The target is a HepT-like ribonuclease domain-containing protein from Dermacoccus barathri: MSPTGRTPAENVEEARYHVQFVVTYLDEPATQVATNAIAMRLSAALEAISALPVEMRDRVCMGEWMEMWGMRKRIAHGYALTDGRLLRTTAERDVPTLLTRLAAELT

The starting binder is an antibody Fv: VH: EVKLVESGGGLVKPGGSLKLSCAASGFSLNNNVTSWVRQSPEKRLEWVAEVTFKGKNKYYPDTVTGRFTISRDNAKNILYLEMSSLRSEDTAMYYCTRFAWHSGIPFGMEYWGQGTLVTVSA VL: DILLTQSPASLSASVGETVTITCRASENVLDVVAWYQQKQGKSPQLLVYNKDNLAEGVPSRFSGSGSDTQFSLKINTLQPEDFGTYYCQHLLTTPITFGGGTKLEIK

In silico complex, binder last:
Amino acid sequence: MSPTGRTPAENVEEARYHVQFVVTYLDEPATQVATNAIAMRLSAALEAISALPVEMRDRVCMGEWMEMWGMRKRIAHGYALTDGRLLRTTAERDVPTLLTRLAAELT
Amino acid sequence: EVKLVESGGGLVKPGGSLKLSCAASGFSLNNNVTSWVRQSPEKRLEWVAEVTFKGKNKYYPDTVTGRFTISRDNAKNILYLEMSSLRSEDTAMYYCTRFAWHSGIPFGMEYWGQGTLVTVSA
Amino acid sequence: DILLTQSPASLSASVGETVTITCRASENVLDVVAWYQQKQGKSPQLLVYNKDNLAEGVPSRFSGSGSDTQFSLKINTLQPEDFGTYYCQHLLTTPITFGGGTKLEIK
């Protein structure tokens, strides 16, 4: 549920803000520092998306919200910080489209 | 229909090189995660190479790092494995695979080819 | 590397029996576990992913279970076509590794 006093547009913009950095980091060498940054940014973005109305969240996530939220749990358990293969491959698949869809919600 | 067909296996001497091919049909290699897995004569399975969406990243185990290179030709939809400095322990059936992948839920290697045999022997 | 230890290495059972094959991981794999069946002369085929989800077309007599480091594949009411070798696999970190296999022979 959306937090009291935070609009859907504010949550979309917060998610978009974090997601834009993930796109940049995916184009950089796969260092542990870059992988950790992806983990932190993606976790923060998914938190903001979790507060969106269900219809908007499903639109932004193309119906895969529960799968994306599952990735957040794995990040929270720290497994992605060891080598990041699962994290980075998931981000490669989903993040460019996610960024485009978040931006579309702000117009 | 998804189909993967390996070729290029054969007999090579230790220290030699070989390039395997995997012809993919029914999907685009560029939009999928694909890998090579080998099966030893003792029937042990070992993942040996992977290339992710758009060729963004490539991964290898330490057993083959520096000796094996995965690559692909998007126009022909062919996945390759270039192997160099081959050793007797590289003798195996080499399979091409495609992962099924969802955000946060890896499905595993849903599609496999029939394999191509590589024998490294003096 | 995460080591997967399968047991038993082989077993024989009669048609109609229930069998269980186990896979122990050297570290927590966060349920990112798959099971494969390989029949003589064929390539492996995916049975189970993410611990307990059946791949498309897999009979319901197969089931996966477990958590953390202990996972099992159960085959209820064993059929003649179930003989072959079964492998577990983790997909959490690099390198992705397989268990050593369990050969199932039908009496």

The site is largely helical. It takes in target residues L26 and D27, the stretch from E64 to R74, and the segment from D83 to D94. Numbering is sequential along each chain, and residues without a heavy-chain or light-chain label belong to the target. All structures and binding outcomes here are computed predictions, not measurements. Each mutant is built on and compared with the reference, the best design up to that point.

The first mutant is heavy-chain Y59→D + S103→N with light-chain T94→R. The tyrosine lies against R85, the serine hydrogen-bonds to E64 and touches E67, and the threonine hydrogen-bonds to D83. These substitutions are expected to lower affinity sharply. No reliable pose emerges to explain why, and the starting design remains the reference.

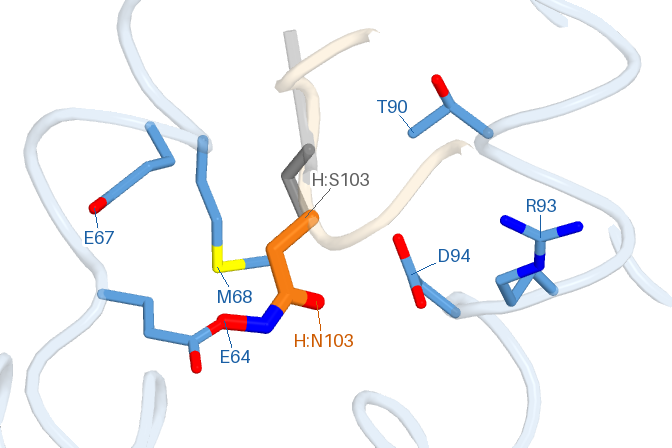
Heavy-chain S103→N near E64, E67 and D94, with the old side chain gray, the new one orange and target residues blue. Dashes in these pictures mark polar contacts in a single prediction; a bond that most other predictions lack is treated as absent in the text.

Heavy-chain T52→S + N57→I + H102→R + S103→F replaces two hydrogen-bond partners of E92, a histidine that grazes E64, E67 and R93, and the serine bonded to E64. Introducing these is predicted to raise binding, and the mutant becomes the reference. The arginine forms salt bridges with E64 and E67, while the phenylalanine settles among L42, M68, M71, T90 and D94. The isoleucine meets A30. Charge pairing and nonpolar burial plausibly outweigh the two lost bonds to E92, although no substitution is isolated.

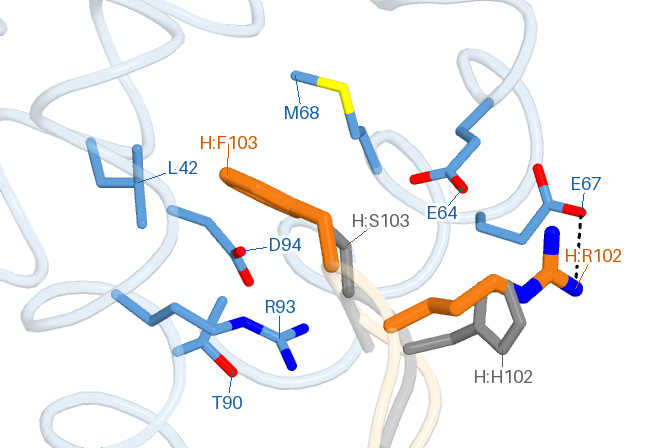
Heavy-chain H102→R + S103→F with L42, E64, E67 and M68.

Heavy-chain K54→R + R102→Y alters a lysine resting on E92 and the arginine paired with E64 and E67. Versus the reference, this mutant is predicted to be the weaker binder. The new arginine reaches L26 and pairs with D27, but the tyrosine merely leans on E64. Losing the salt bridges to both glutamates is the likelier cost.

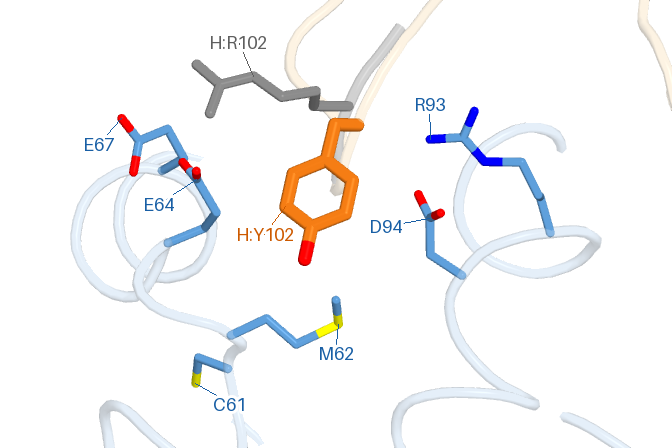
Heavy-chain R102→Y with E64, E67 and R93.

Heavy-chain F53→I + F99→E removes two rings, the first against E92 and R93, the second against R85, L86 and T89. The pair is expected to leave affinity about intact, and the reference stands. The isoleucine touches T89 and R93, and the glutamate forms a salt bridge with R85, perhaps compensating for lost packing.

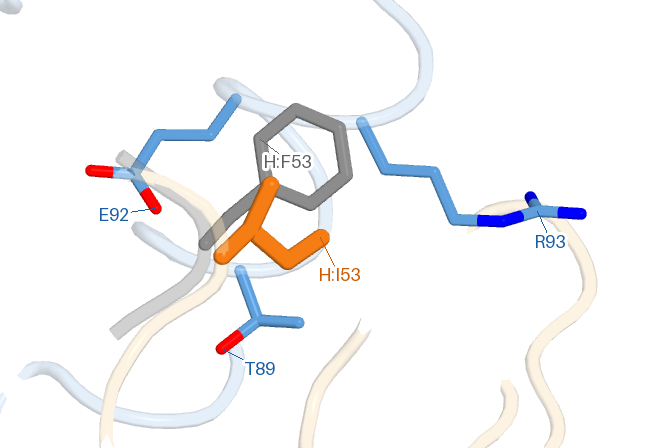
Heavy-chain F53→I with T89, E92 and R93.

Heavy-chain F103→R + G104→Q with light-chain T93→H changes the ring beside M68 and M71, a glycine whose backbone bonds to R74, and a threonine skimming T82 and D83. Introducing these is predicted to lower binding greatly. The arginine pairs with E64, which loses its salt bridge to heavy-chain R102. The glutamine bonds to D94 and the histidine meets T82, but these gains apparently cannot replace a filled hydrophobic pocket.

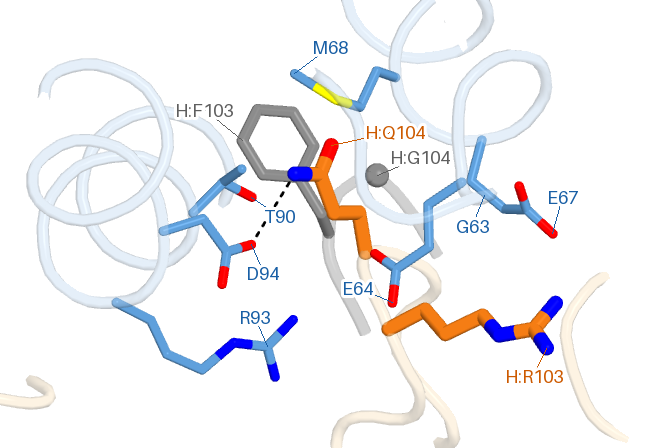
Heavy-chain F103→R + G104→Q with E64, M68 and D94, the old binder laid onto the new pose.

Heavy-chain P106→E with light-chain L30→F replaces a proline on L86 and a leucine touching R74, H77 and Y79. The mutant is modelled as a weaker binder than the reference. The glutamate keeps L86 and pairs with R85, while the phenylalanine loses R74, which now pairs with light-chain D31. The added salt bridges may not repay the loss of packing and of the proline's rigidity.

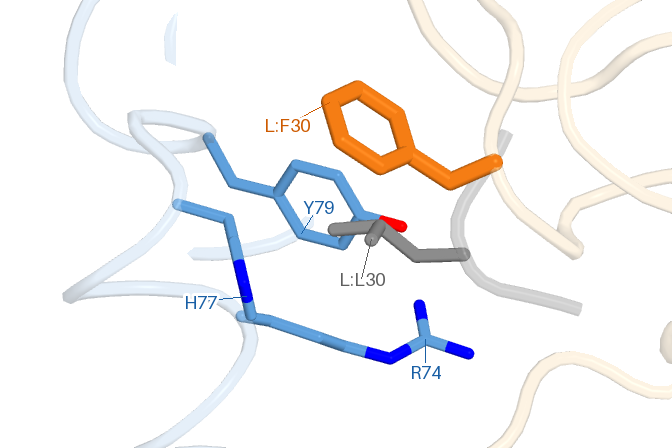
Light-chain L30→F with R74, H77 and Y79.

Heavy-chain K54→R returns with light-chain T93→S + I96→L. In the reference, the lysine touches E92, the threonine brushes T82 and D83, and the isoleucine lies on R85. The combination is expected to raise affinity and becomes the reference. The two light-chain positions keep their contacts, whereas the arginine adds packing on L26, a salt bridge with D27 and a backbone hydrogen bond to E92. Its longer reach probably explains the gain, which would implicate heavy-chain R102→Y in the earlier decline.

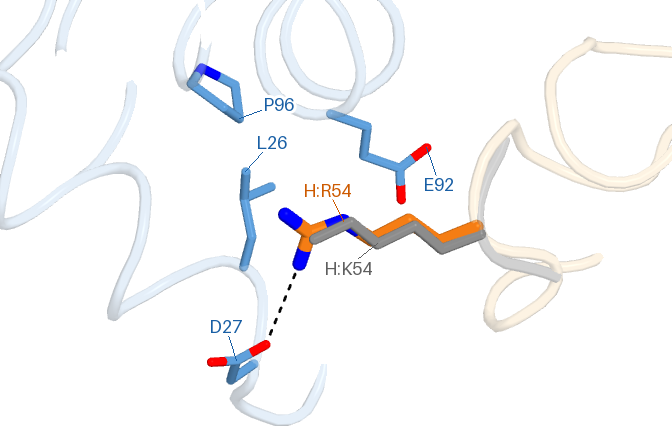
Heavy-chain K54→R with L26, D27 and E92.

Heavy-chain R54→H + Y59→R + R102→L exchanges the arginine at D27, the tyrosine on R85 and the arginine at E64 and E67. Introducing these is predicted to lower binding severely, leaving no dependable pose. Removing the partners of two acidic patches while placing a positive charge near R85 is a plausible cause.

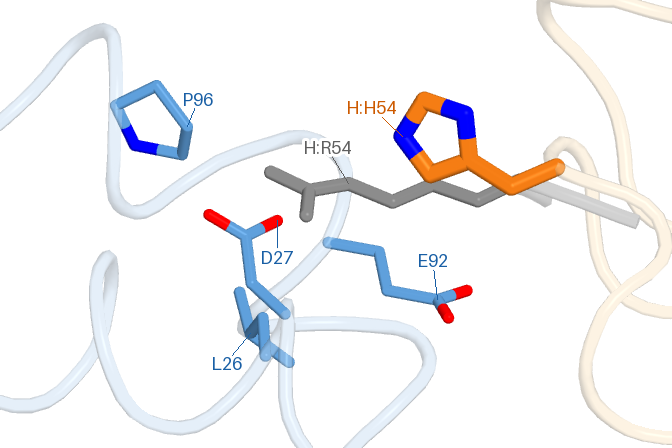
Heavy-chain R54→H with L26, D27 and E92, the mutant laid onto the reference pose.

Heavy-chain V33→S + R102→T changes a valine only just touching R85 and T89, and again the arginine bridging E64 and E67. Against the reference, the mutant is computed to be the weaker binder. The serine makes no lasting contact, and the threonine scarcely reaches E64, R93 and D94. As with tyrosine here, the missing positive charge probably matters.

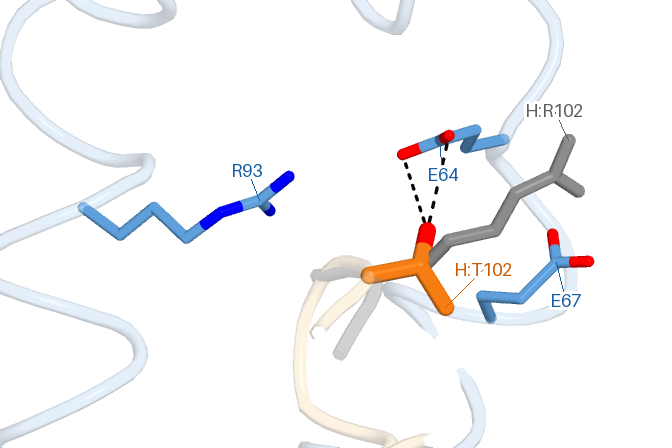
Heavy-chain R102→T with E64, E67 and R93.

Heavy-chain R54→W + F103→K replaces the partner of D27 and the ring enclosed by L42, M68, M71 and L98. The substitutions are expected to lower affinity steeply. The pose is uncertain, but a lysine would be costly to bury among these side chains, and tryptophan cannot form a salt bridge.

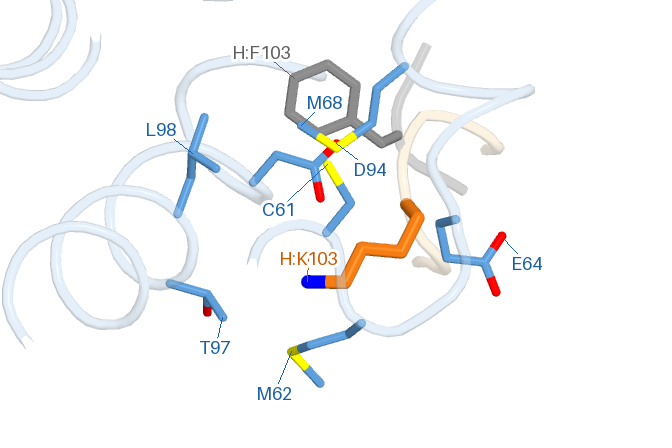
Heavy-chain F103→K with E64, M68, D94 and L98.

Heavy-chain E50→G + R54→N + F99→Y + I105→F alters the residues salt-bridged to R85 and D27, a ring on R85 and T89, and an isoleucine on E67. Introducing all four is predicted to lower binding greatly. The antibody cannot be placed with confidence, so the two lost charges are only suspects.

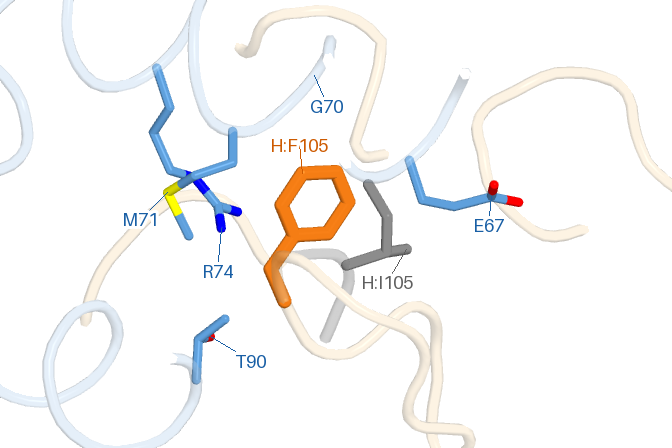
Heavy-chain I105→F with E67, M71 and R74.

Heavy-chain E50→Q + Y59→W changes two neighbours of R85, one pairing with its charge and the other lying against it. Versus the reference, this is predicted to be a far weaker binder, with no trustworthy pose. The surroundings of R85 seem sensitive to lost charge, added bulk or both.

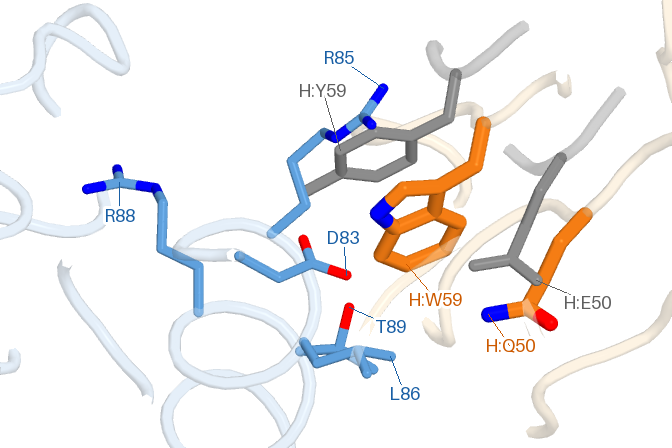
Heavy-chain E50→Q + Y59→W with D83, R85 and R88.

Heavy-chain V33→I + E50→Q + F103→S involves the valine at the edge of R85 and T89, the glutamate paired with R85, and the pocket phenylalanine. The set is expected to lower affinity sharply. New contacts cannot be assigned, but glutamine lacks the charge for the salt bridge and serine is probably too small and polar for the pocket.

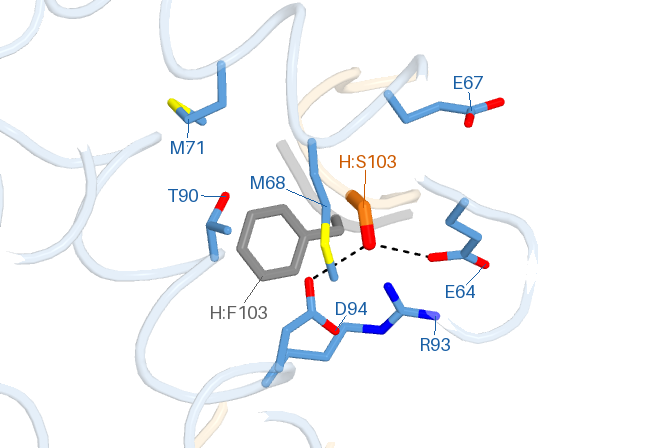
Heavy-chain F103→S with M68, M71, T90 and D94.

Heavy-chain F103→G with light-chain V32→I + S93→T + L96→W replaces the same ring, a valine on R74, a serine skimming T82 and D83, and a leucine on R85. Introducing these is predicted to lower binding severely, and no convincing pose results. Glycine would leave the pocket empty, and tryptophan may crowd R85.

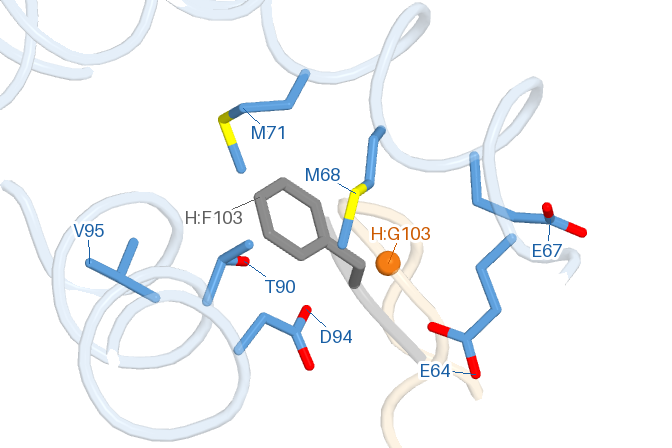
Heavy-chain F103→G with M68, M71 and T90.

Heavy-chain R54→W + Y59→F + F103→K revisits the partner of D27 and the pocket ring, and also removes the hydroxyl of the tyrosine on R85. The mutant is modelled as a much weaker binder than the reference, with its placement unresolved. The other two substitutions fare as poorly without heavy-chain Y59→F, so little can be inferred about the hydroxyl.

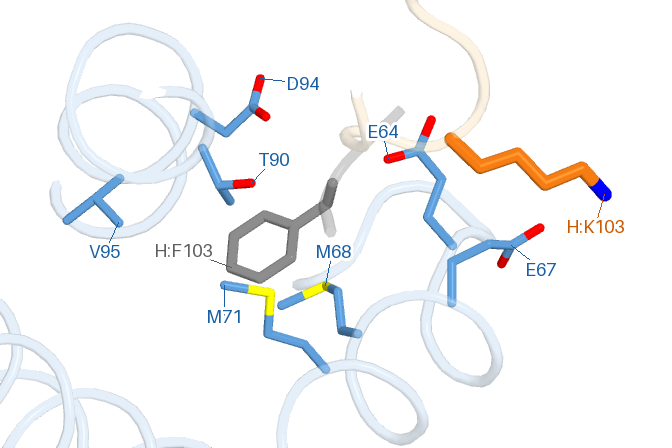
Heavy-chain F103→K with M68, M71 and D94, the mutant laid onto the reference pose.

Heavy-chain N31→K with light-chain V32→F changes an asparagine with no persistent target contact and the valine on R74. The pair is expected to raise affinity and is carried forward. The lysine also stays clear of the target, whereas the phenylalanine spans R74 and L86, and light-chain L30 gains contact with Y79. Broader packing is the likelier explanation, though a contribution from the lysine is not excluded.

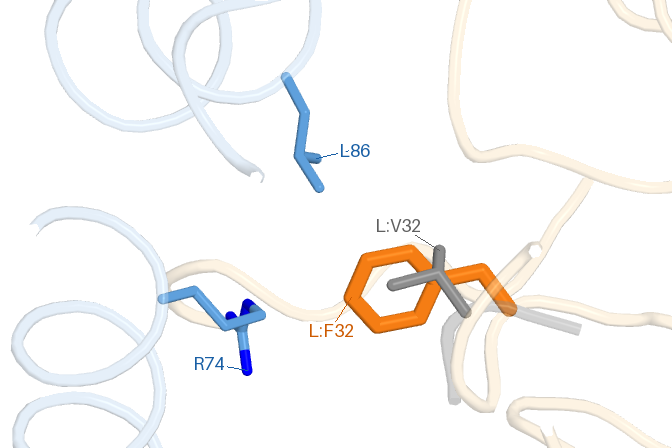
Light-chain V32→F with R74 and L86.

This mutant is the best design overall, with a confidently modelled interface and far better predicted binding than the start. It carries heavy-chain N31→K + T52→S + K54→R + N57→I + H102→R + S103→F and light-chain V32→F + T93→S + I96→L.

Its sequence is: VH: EVKLVESGGGLVKPGGSLKLSCAASGFSLNKNVTSWVRQSPEKRLEWVAEVSFRGKIKYYPDTVTGRFTISRDNAKNILYLEMSSLRSEDTAMYYCTRFAWRFGIPFGMEYWGQGTLVTVSA VL: DILLTQSPASLSASVGETVTITCRASENVLDFVAWYQQKQGKSPQLLVYNKDNLAEGVPSRFSGSGSDTQFSLKINTLQPEDFGTYYCQHLLSTPLTFGGGTKLEIK

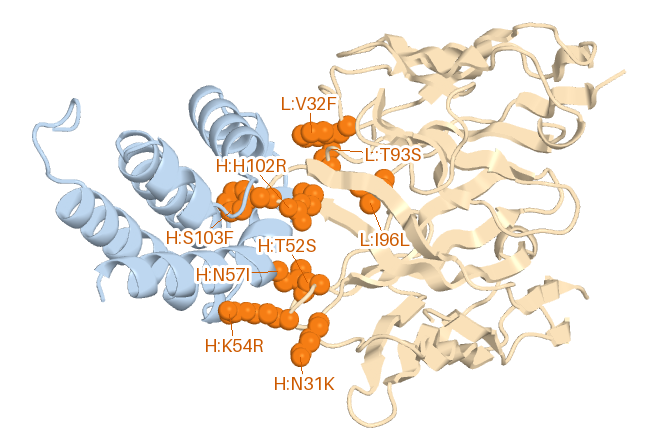
The final complex, with the target pale blue, the binder pale orange and side chains that differ from the start as orange spheres.

The predictions favor a hydrophobic anchor surrounded by matched charges. The anchor is phenylalanine at heavy-chain 103, set among L42, M68 and M71. Arginines at heavy-chain 102 and 54 suit the acidic surfaces at E64 and D27, while heavy-chain E50 and Y59 supply a countercharge and a ring for R85. An aromatic side chain at light-chain 32 appears to extend packing across R74 and L86, and heavy-chain 53 and 99 tolerate at least one joint change. Because every mutant combines substitutions, these assignments remain inferences. They argue against small or charged residues in the pocket, neutral replacements for heavy-chain E50, R54 or R102, and assuming that an extra salt bridge will repay lost packing.